Biochemist: This site, on a bacterial anti-sigma factor antagonist, is mostly helical and mixes greasy side chains with polar and charged ones. A nanobody has to cover the former without stranding the latter away from water.

The target: MANISEDFRKLINGLVDQGRTRLVIDMGKTEFMDSSGLGALVSRIAATRANHGDVRLAAPSPQILNLLQITHLDKVFKCFDHVDSAVKSFES

The starting nanobody: QVKLEESGGGLVQAGGSLRLSCAASGSTSGIFFTGWFRQAPGKEREFVADIFRPGDNPYYADSVKGRFTIYRDNYKNTVYLQMNSLKPEDTAVYYCNALDVESARFYWGQGTQVTVSS

Predicted structure:
Amino acid sequence: MANISEDFRKLINGLVDQGRTRLVIDMGKTEFMDSSGLGALVSRIAATRANHGDVRLAAPSPQILNLLQITHLDKVFKCFDHVDSAVKSFES
Amino acid sequence: QVKLEESGGGLVQAGGSLRLSCAASGSTSGIFFTGWFRQAPGKEREFVADIFRPGDNPYYADSVKGRFTIYRDNYKNTVYLQMNSLKPEDTAVYYCNALDVESARFYWGQGTQVTVSS
């Protein structure tokens, strides 16, 4: 459980440098996430949306999708099957 | 609708303590995330701490870990940020943020100024 949160933090940091306010998080290496990881996700969405951006999720596993539904976060996150479609979603 | 009211900010000497409060009112049953962010002039809002349901597990930015404590009083619909061992670098406007999962909206308070003098 703790290992997934650490991997998640590395993934978030790996995408922040692309524009500071428009982030794609590749969830393809994420099999499991605890409440600490969800908090980090939500806090990043809050921060980017306050600065006219967003955080979008790519390739979430079925386990991650179920976690979003159970926590009612499926209405908050924009999810994409692939990284390239998530990146393209920021183009108007 | 959800409304957030921050309080507890002020001027304090380095090494001192403050406790911030974020009181939520309105339709609060859907609030599953409450967090504290801060913003110094000319910088982006940065994450400080949050508390997330279920489980009420807190999470902290590395810069405040060990010095700040976030906790919730469900009876009062209030989230607190206890700030100890304050440094001049902690000077910022502190904003409370909540996610209401029913509306899928984030709500922000007006901010409360924290100034830490050396």

Structural biologist: Every structure and binding outcome here is a computer prediction, with nothing measured. Numbering runs sequentially along each chain, without an antibody scheme. Each variant modifies the working design, our best nanobody so far, and is compared with it.

Biochemist: The binder's Phe106, in CDR3, lies against target Val42, Ile45, Ala46, Arg49 and Val76. Does F106Q improve predicted recognition?

Structural biologist: No, it worsens, and the model finds no reliable docking. Glutamine's polar amide is probably a poor replacement for a ring on this largely hydrophobic patch.

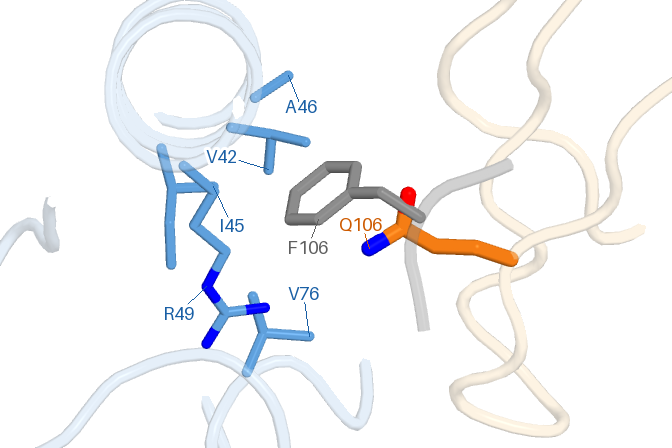
F106Q beside target Val42, Ile45, Ala46, Arg49 and Val76, with the old side chain gray, the new one orange and target residues blue. Each close-up shows one of several predicted models, with close polar atoms joined by dashes; the discussion ignores those that don't recur across predictions.

Biochemist: Asn57, in the binder's CDR2, grazes target Ser35. Would you expect N57P to loosen the hold?

Structural biologist: No, the predicted hold tightens, and N57P joins the working design. Proline only brushes target Ser36, but binder Asp56 gains a hydrogen bond to target Ser35, and binder Phe52 reaches target Val42. Proline may stiffen the loop in a useful shape.

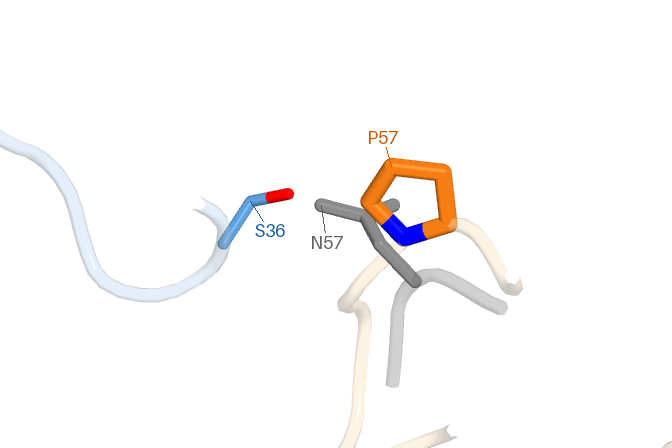
N57P near target Ser36, with the old binder overlaid on the new pose.

Biochemist: Binder Pro57 skims target Ser36. In CDR3, Asn97 skims target Ala46, and Ala104 rests on target Lys75 and Val76. Rate P57R+N97W+A104G as positive, negative or null for affinity.

Structural biologist: Strongly negative, by prediction, with no dependable pose. Added bulk or more flexible loops could be responsible, but the three substitutions cannot be separated.

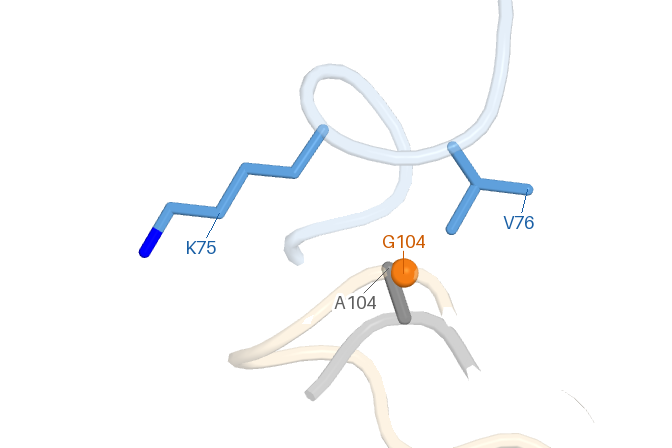
A104G with target Lys75 and Val76.

Biochemist: Glu102, in the binder's CDR3, just reaches target Lys75. I'm curious whether E102S leaves the target bound more firmly.

Structural biologist: No, about as firmly in the model, so Glu102 stays. Serine makes no lasting contact, suggesting that the glancing encounter with lysine contributes little.

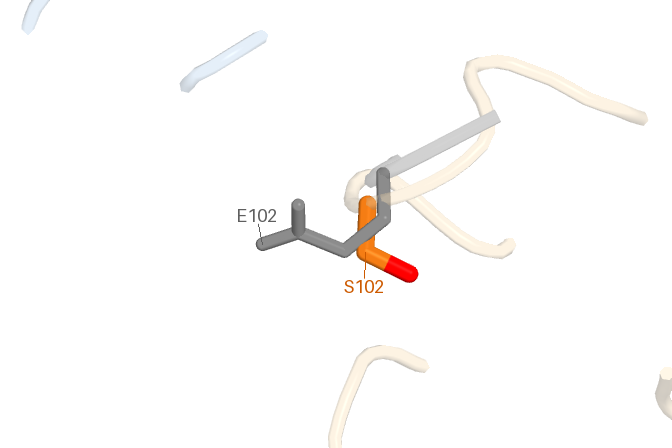
E102S, with no target residue near enough to draw.

Biochemist: Binder Tyr59, in CDR2, touches target Arg9 and hydrogen-bonds to Asn13. In CDR3, Leu99 and Phe106 both cover target Val42 and Val76, with Phe106 also on Ile45 and Ala46. Does Y59L+L99I+F106L improve recognition?

Structural biologist: No, predicted recognition is far worse, and the placement becomes uncertain. All three replacements are hydrophobic, so greasiness alone seems insufficient. The lost rings, lost hydroxyl or altered branching could each matter.

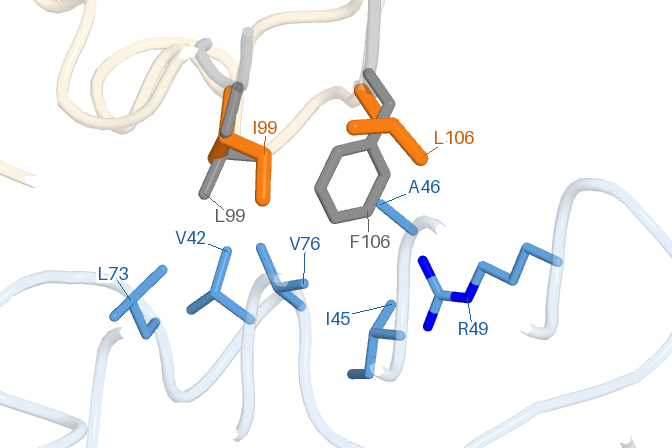
F106L and L99I amid target Val42, Ile45, Ala46, Arg49, Leu73 and Val76.

Biochemist: Take binder Leu99 alone, on target Val42 and Val76. Would you expect L99M to loosen the hold?

Structural biologist: Yes, the computed hold loosens greatly, and no convincing complex emerges. Leucine's compact fork probably fits against these valines better than methionine's long, flexible chain.

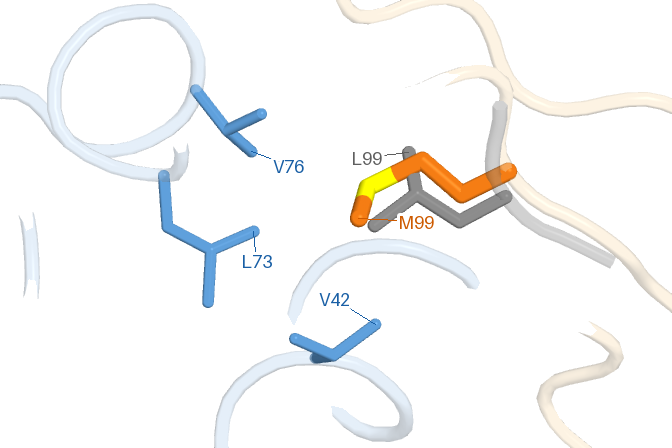
L99M beside target Val42, Leu73 and Val76.

Biochemist: Asp56, in the binder's CDR2, sits against target Ser35 and hydrogen-bonds to it. How do you rate D56G for affinity?

Structural biologist: Strongly positive in the prediction, and it is carried forward. Glycine merely grazes target Ser35 and Ser36, but the pose shifts. Binder Phe33, Phe37 and Phe106 gain target Ala46, Ala50 and Arg49 respectively, while Phe106 leaves Val42 and Val76. Backbone freedom, or shedding a carboxylate that is costly to desolvate, may outweigh the hydrogen bond.

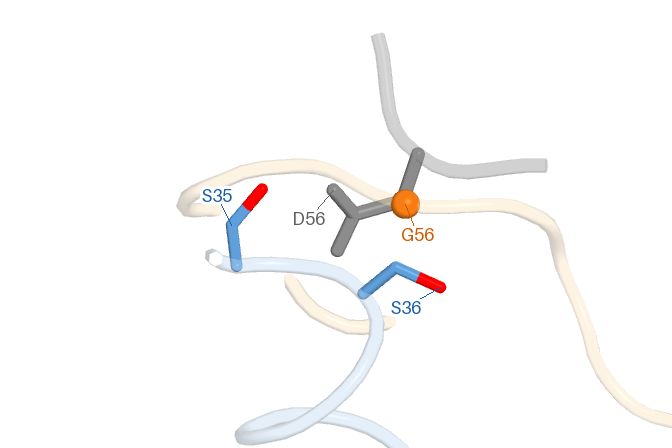
D56G next to target Ser35 and Ser36.

Biochemist: Val101, in the binder's CDR3, leans on target His72. Does V101T leave the target bound more firmly?

Structural biologist: No, less firmly, the model predicts. Threonine is similar in shape and still meets His72, so the contacts don't explain the drop.

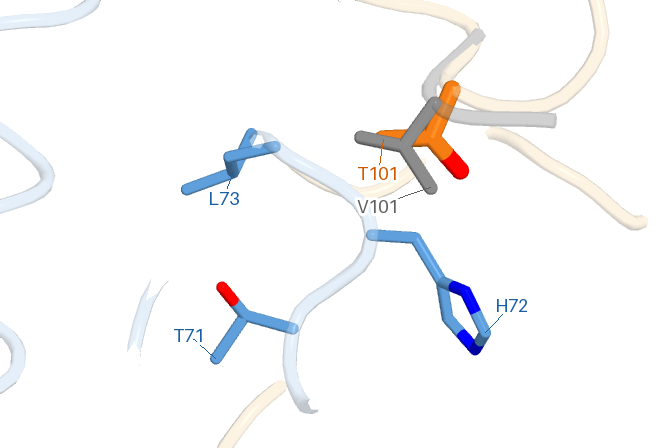
V101T with target Thr71, His72 and Leu73.

Biochemist: Binder Phe33, in CDR1, covers target Val42, Ser43 and Ala46. Phe52, in CDR2, covers target Ser35, Leu38, Gly39 and Val42, and Val101 meets target His72. Does F33A+F52I+V101T improve recognition?

Structural biologist: Yes, predicted recognition improves, and all three enter the working design. Ala33 keeps target Val42, Ile52 keeps Ser35 and Leu38, and Thr101 keeps His72. The pose shifts, bringing binder Phe32 onto target Val42, Thr71 and Leu73, while framework contacts with target Ala50 and Asn51 disappear. Smaller side chains may make room for this seating, but no single substitution can take the credit.

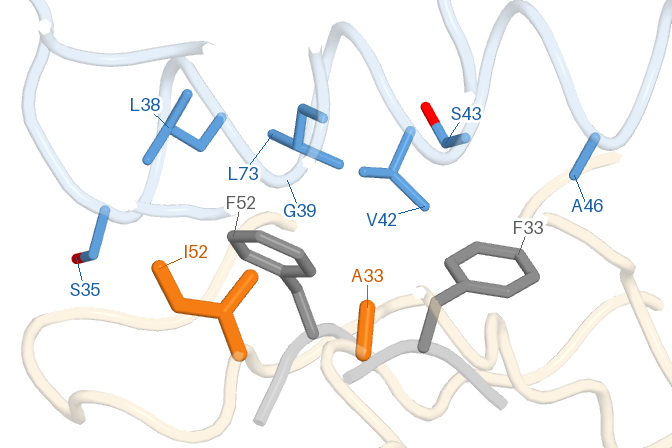
F52I and F33A among target Ser35, Leu38, Gly39, Val42, Ser43, Ala46 and Leu73.

Biochemist: The binder's Arg53, in CDR2, and Glu102 and Arg105, in CDR3, make no steady target contact. Would you expect R53M+E102S+R105E to loosen the hold?

Structural biologist: Yes, it is predicted to loosen sharply. The replacements make no steady contact either. Despite some gains elsewhere, binder Phe32 and Ala33 leave target Val42, and binder Glu44 loses its salt bridge to target Arg20. The effect looks indirect, perhaps through loop shape or charge.

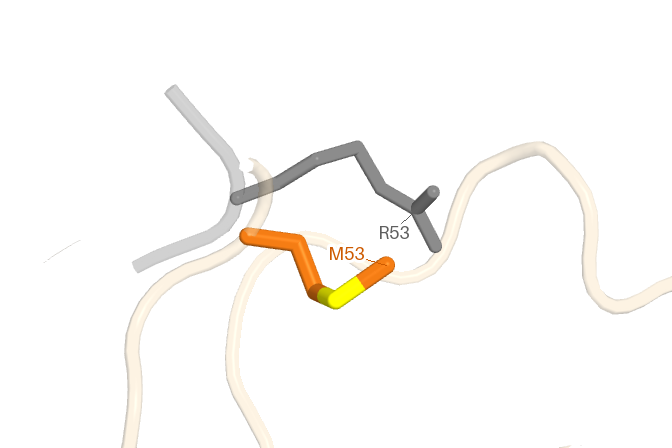
R53M, with no target residue within drawing range.

Biochemist: Binder Gly56 brushes target Ser35, Ala104 touches target Lys75, and Phe106 now spans target Val42, Ile45, Ala46 and Arg49. Rate G56D+A104I+F106I for affinity.

Structural biologist: Very negative, by prediction, without a trustworthy pose. It undoes the favorable glycine and removes the ring again, though the enlarged residue 104 could also contribute.

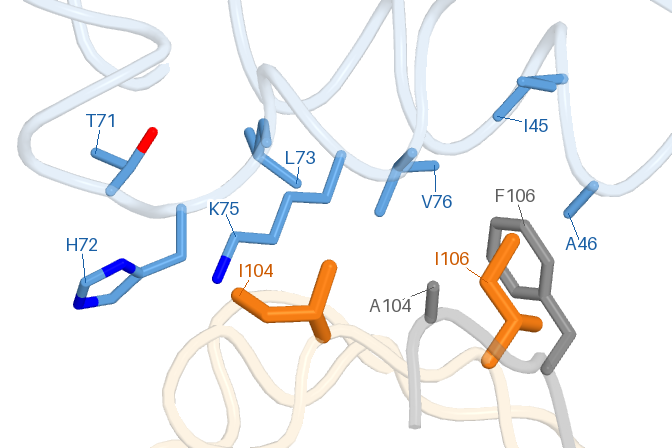
F106I and A104I near target Ile45, Ala46, Thr71, His72, Leu73, Lys75 and Val76.

Biochemist: Binder Arg53 has no steady partner on the target. I wonder whether R53M alone gives firmer binding.

Structural biologist: No, modelled binding is much weaker, so this substitution could account for the earlier triple's decline. Methionine stays off the target too, yet binder Ala33, Asp50 and Pro57 lose their links to target Val42, Gly39 and Ser35 respectively, despite new contacts elsewhere. Arginine may support the loop's shape.

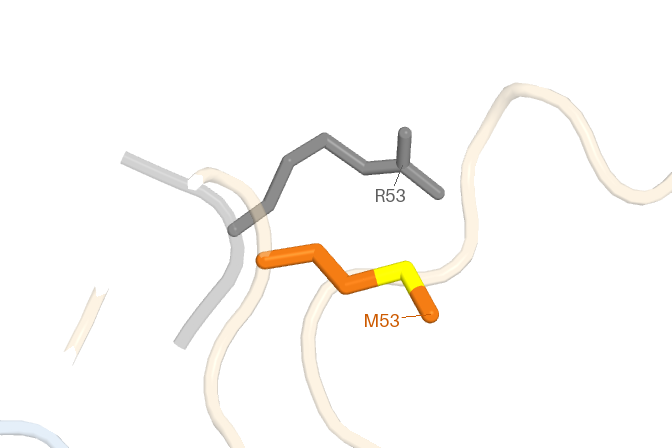
R53M alone, with no target residue close enough to show.

Biochemist: Binder Ile52 nestles against target Ser35 and Leu38. Does I52L improve recognition?

Structural biologist: No, predicted recognition worsens. Leucine keeps both partners, but binder Phe32 and Ala33 slip off target Val42, and binder Tyr59 loses a hydrogen bond to target Ser5's backbone. Moving the branch point may disturb neighboring packing.

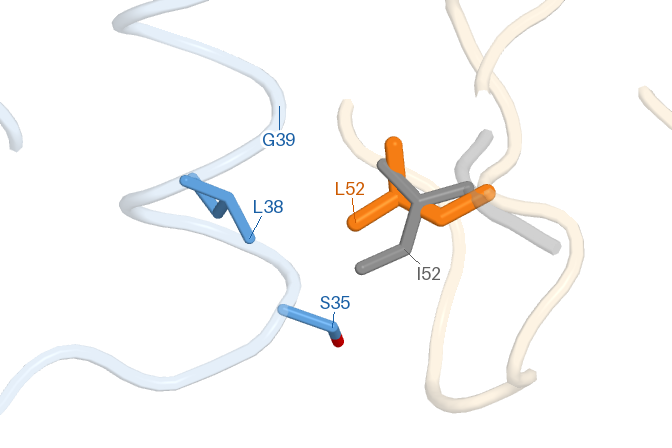
I52L against target Ser35, Leu38 and Gly39.

Biochemist: Binder Tyr59 now hydrogen-bonds to target Ser5, including its backbone, and lies along Phe8, Ser36, Gly39, Ala40 and Ser43. Would you expect Y59W to loosen the hold?

Structural biologist: Yes, considerably, in the model. Tryptophan keeps most neighbors and adds target Asp7, but loses Ser43 and the hydrogen bonds. Binder Phe32 and Ala33 also leave target Val42. Tyrosine's hydroxyl and narrower ring probably both count.

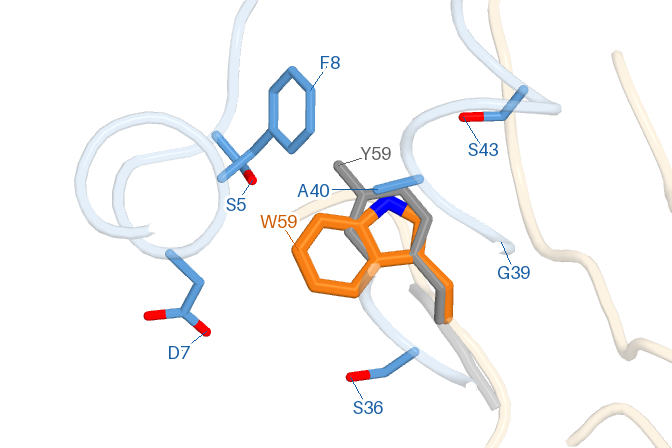
Y59W among target Ser5, Asp7, Phe8, Ser36, Gly39, Ala40 and Ser43.

Biochemist: Binder Ile52 touches target Ser35 and Leu38, Arg53 has no steady contact, and Thr101 touches target His72. How does I52L+R53F+T101V rate?

Structural biologist: Strongly negative for predicted affinity. Leu52 adds target Gly39, Phe53 finds no partner and Val101 keeps His72. Binder Ala33, Pro57 and Tyr59 lose target Val42, Ser35 and Ser36 respectively. That resembles the single substitutions at 52 and 53, though blame cannot be apportioned.

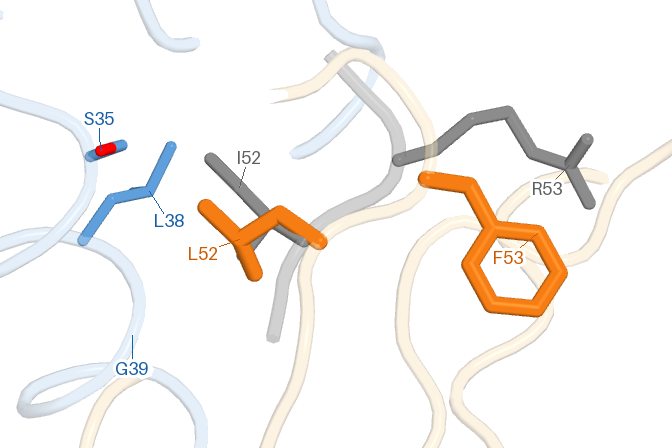
I52L and R53F near target Ser35, Leu38 and Gly39.

Biochemist: Binder Phe32, Leu99 and Phe106 share target Val42. Phe32 also covers target Thr71 and Leu73, Leu99 covers Val76, and Phe106 covers Ile45, Ala46 and Arg49. Does F32I+L99M+F106K bind more firmly?

Structural biologist: No, far less firmly by prediction, and the docking is unresolved. L99M already scores poorly alone, and lysine would bring positive charge to a greasy patch beside target Arg49. The effect of F32I is unknown.

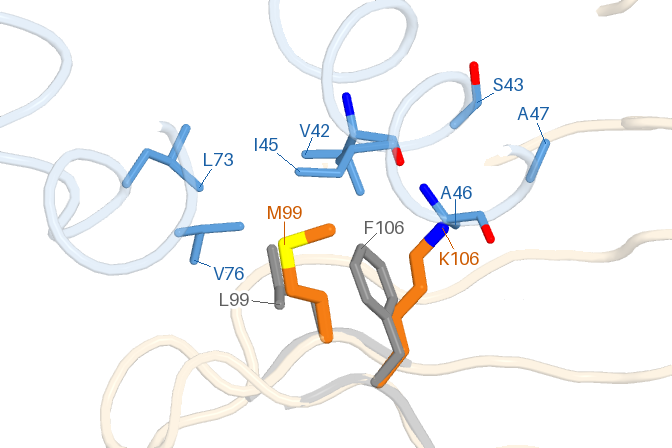
F106K and L99M overlaid on the earlier design's pose, with target Val42, Ser43, Ile45, Ala46, Ala47, Leu73 and Val76.

Biochemist: Binder Glu102 has no lasting target contact in the present pose. Does E102S improve recognition here?

Structural biologist: No, predicted recognition is essentially unchanged, and glutamate remains. Serine also stays clear of the target, so the position seems tolerant.

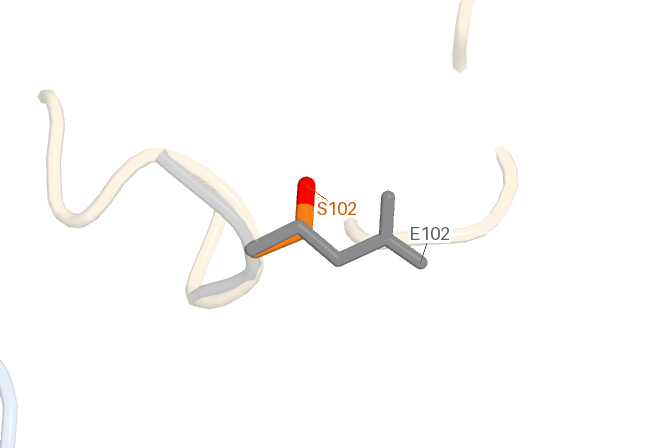
E102S, with no target residue near enough to appear.

Biochemist: Binder Pro57 now makes a backbone hydrogen bond to target Ser35. Would you expect P57L to loosen the hold?

Structural biologist: Yes, the predicted hold loosens. Leucine preserves that bond, but binder Ala33 loses target Val42, and binder Tyr59 loses its bond to target Ser5's backbone. With asparagine also inferior, proline's rigidity is the likely asset.

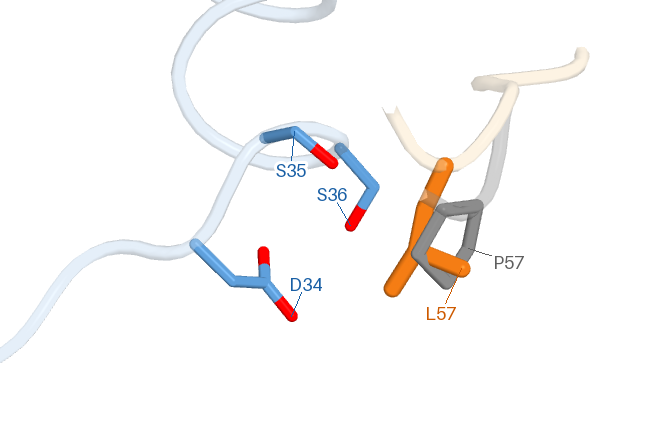
P57L beside target Asp34, Ser35 and Ser36.

Biochemist: Which design comes out best overall?

Structural biologist: The one carrying F33A+F52I+D56G+N57P+V101T, predicted to bind far better than the start, with a confidently modelled interface.

Its sequence: QVKLEESGGGLVQAGGSLRLSCAASGSTSGIFATGWFRQAPGKEREFVADIIRPGGPPYYADSVKGRFTIYRDNYKNTVYLQMNSLKPEDTAVYYCNALDTESARFYWGQGTQVTVSS

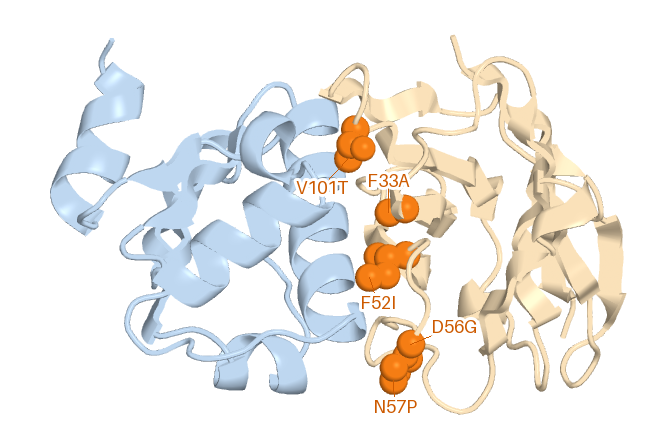
The whole final complex, with the target pale blue, the binder pale orange and side chains differing from the start as orange spheres.

Biochemist: What does this target want from a binder?

Structural biologist: The predictions favor hydrophobic cover around target Val42, supplied by binder Phe32, a small Ala33, a branched Leu99 and an aromatic Phe106. Near target Ser35 and Leu38, they favor isoleucine at binder position 52, glycine at 56 and proline at 57. Binder Tyr59 supplies a ring and hydrogen bonds to target Ser5. At the edges, the framework's Glu44 and Lys65 form salt bridges with target Arg20 and Asp7, although neither is varied here.

The predictions argue against glutamine at binder position 106, methionine at 99, tryptophan at 59, and leucine at 52 or 57. They also warn against trading binder Arg53 for a hydrophobic residue, even though it makes no steady contact with the target.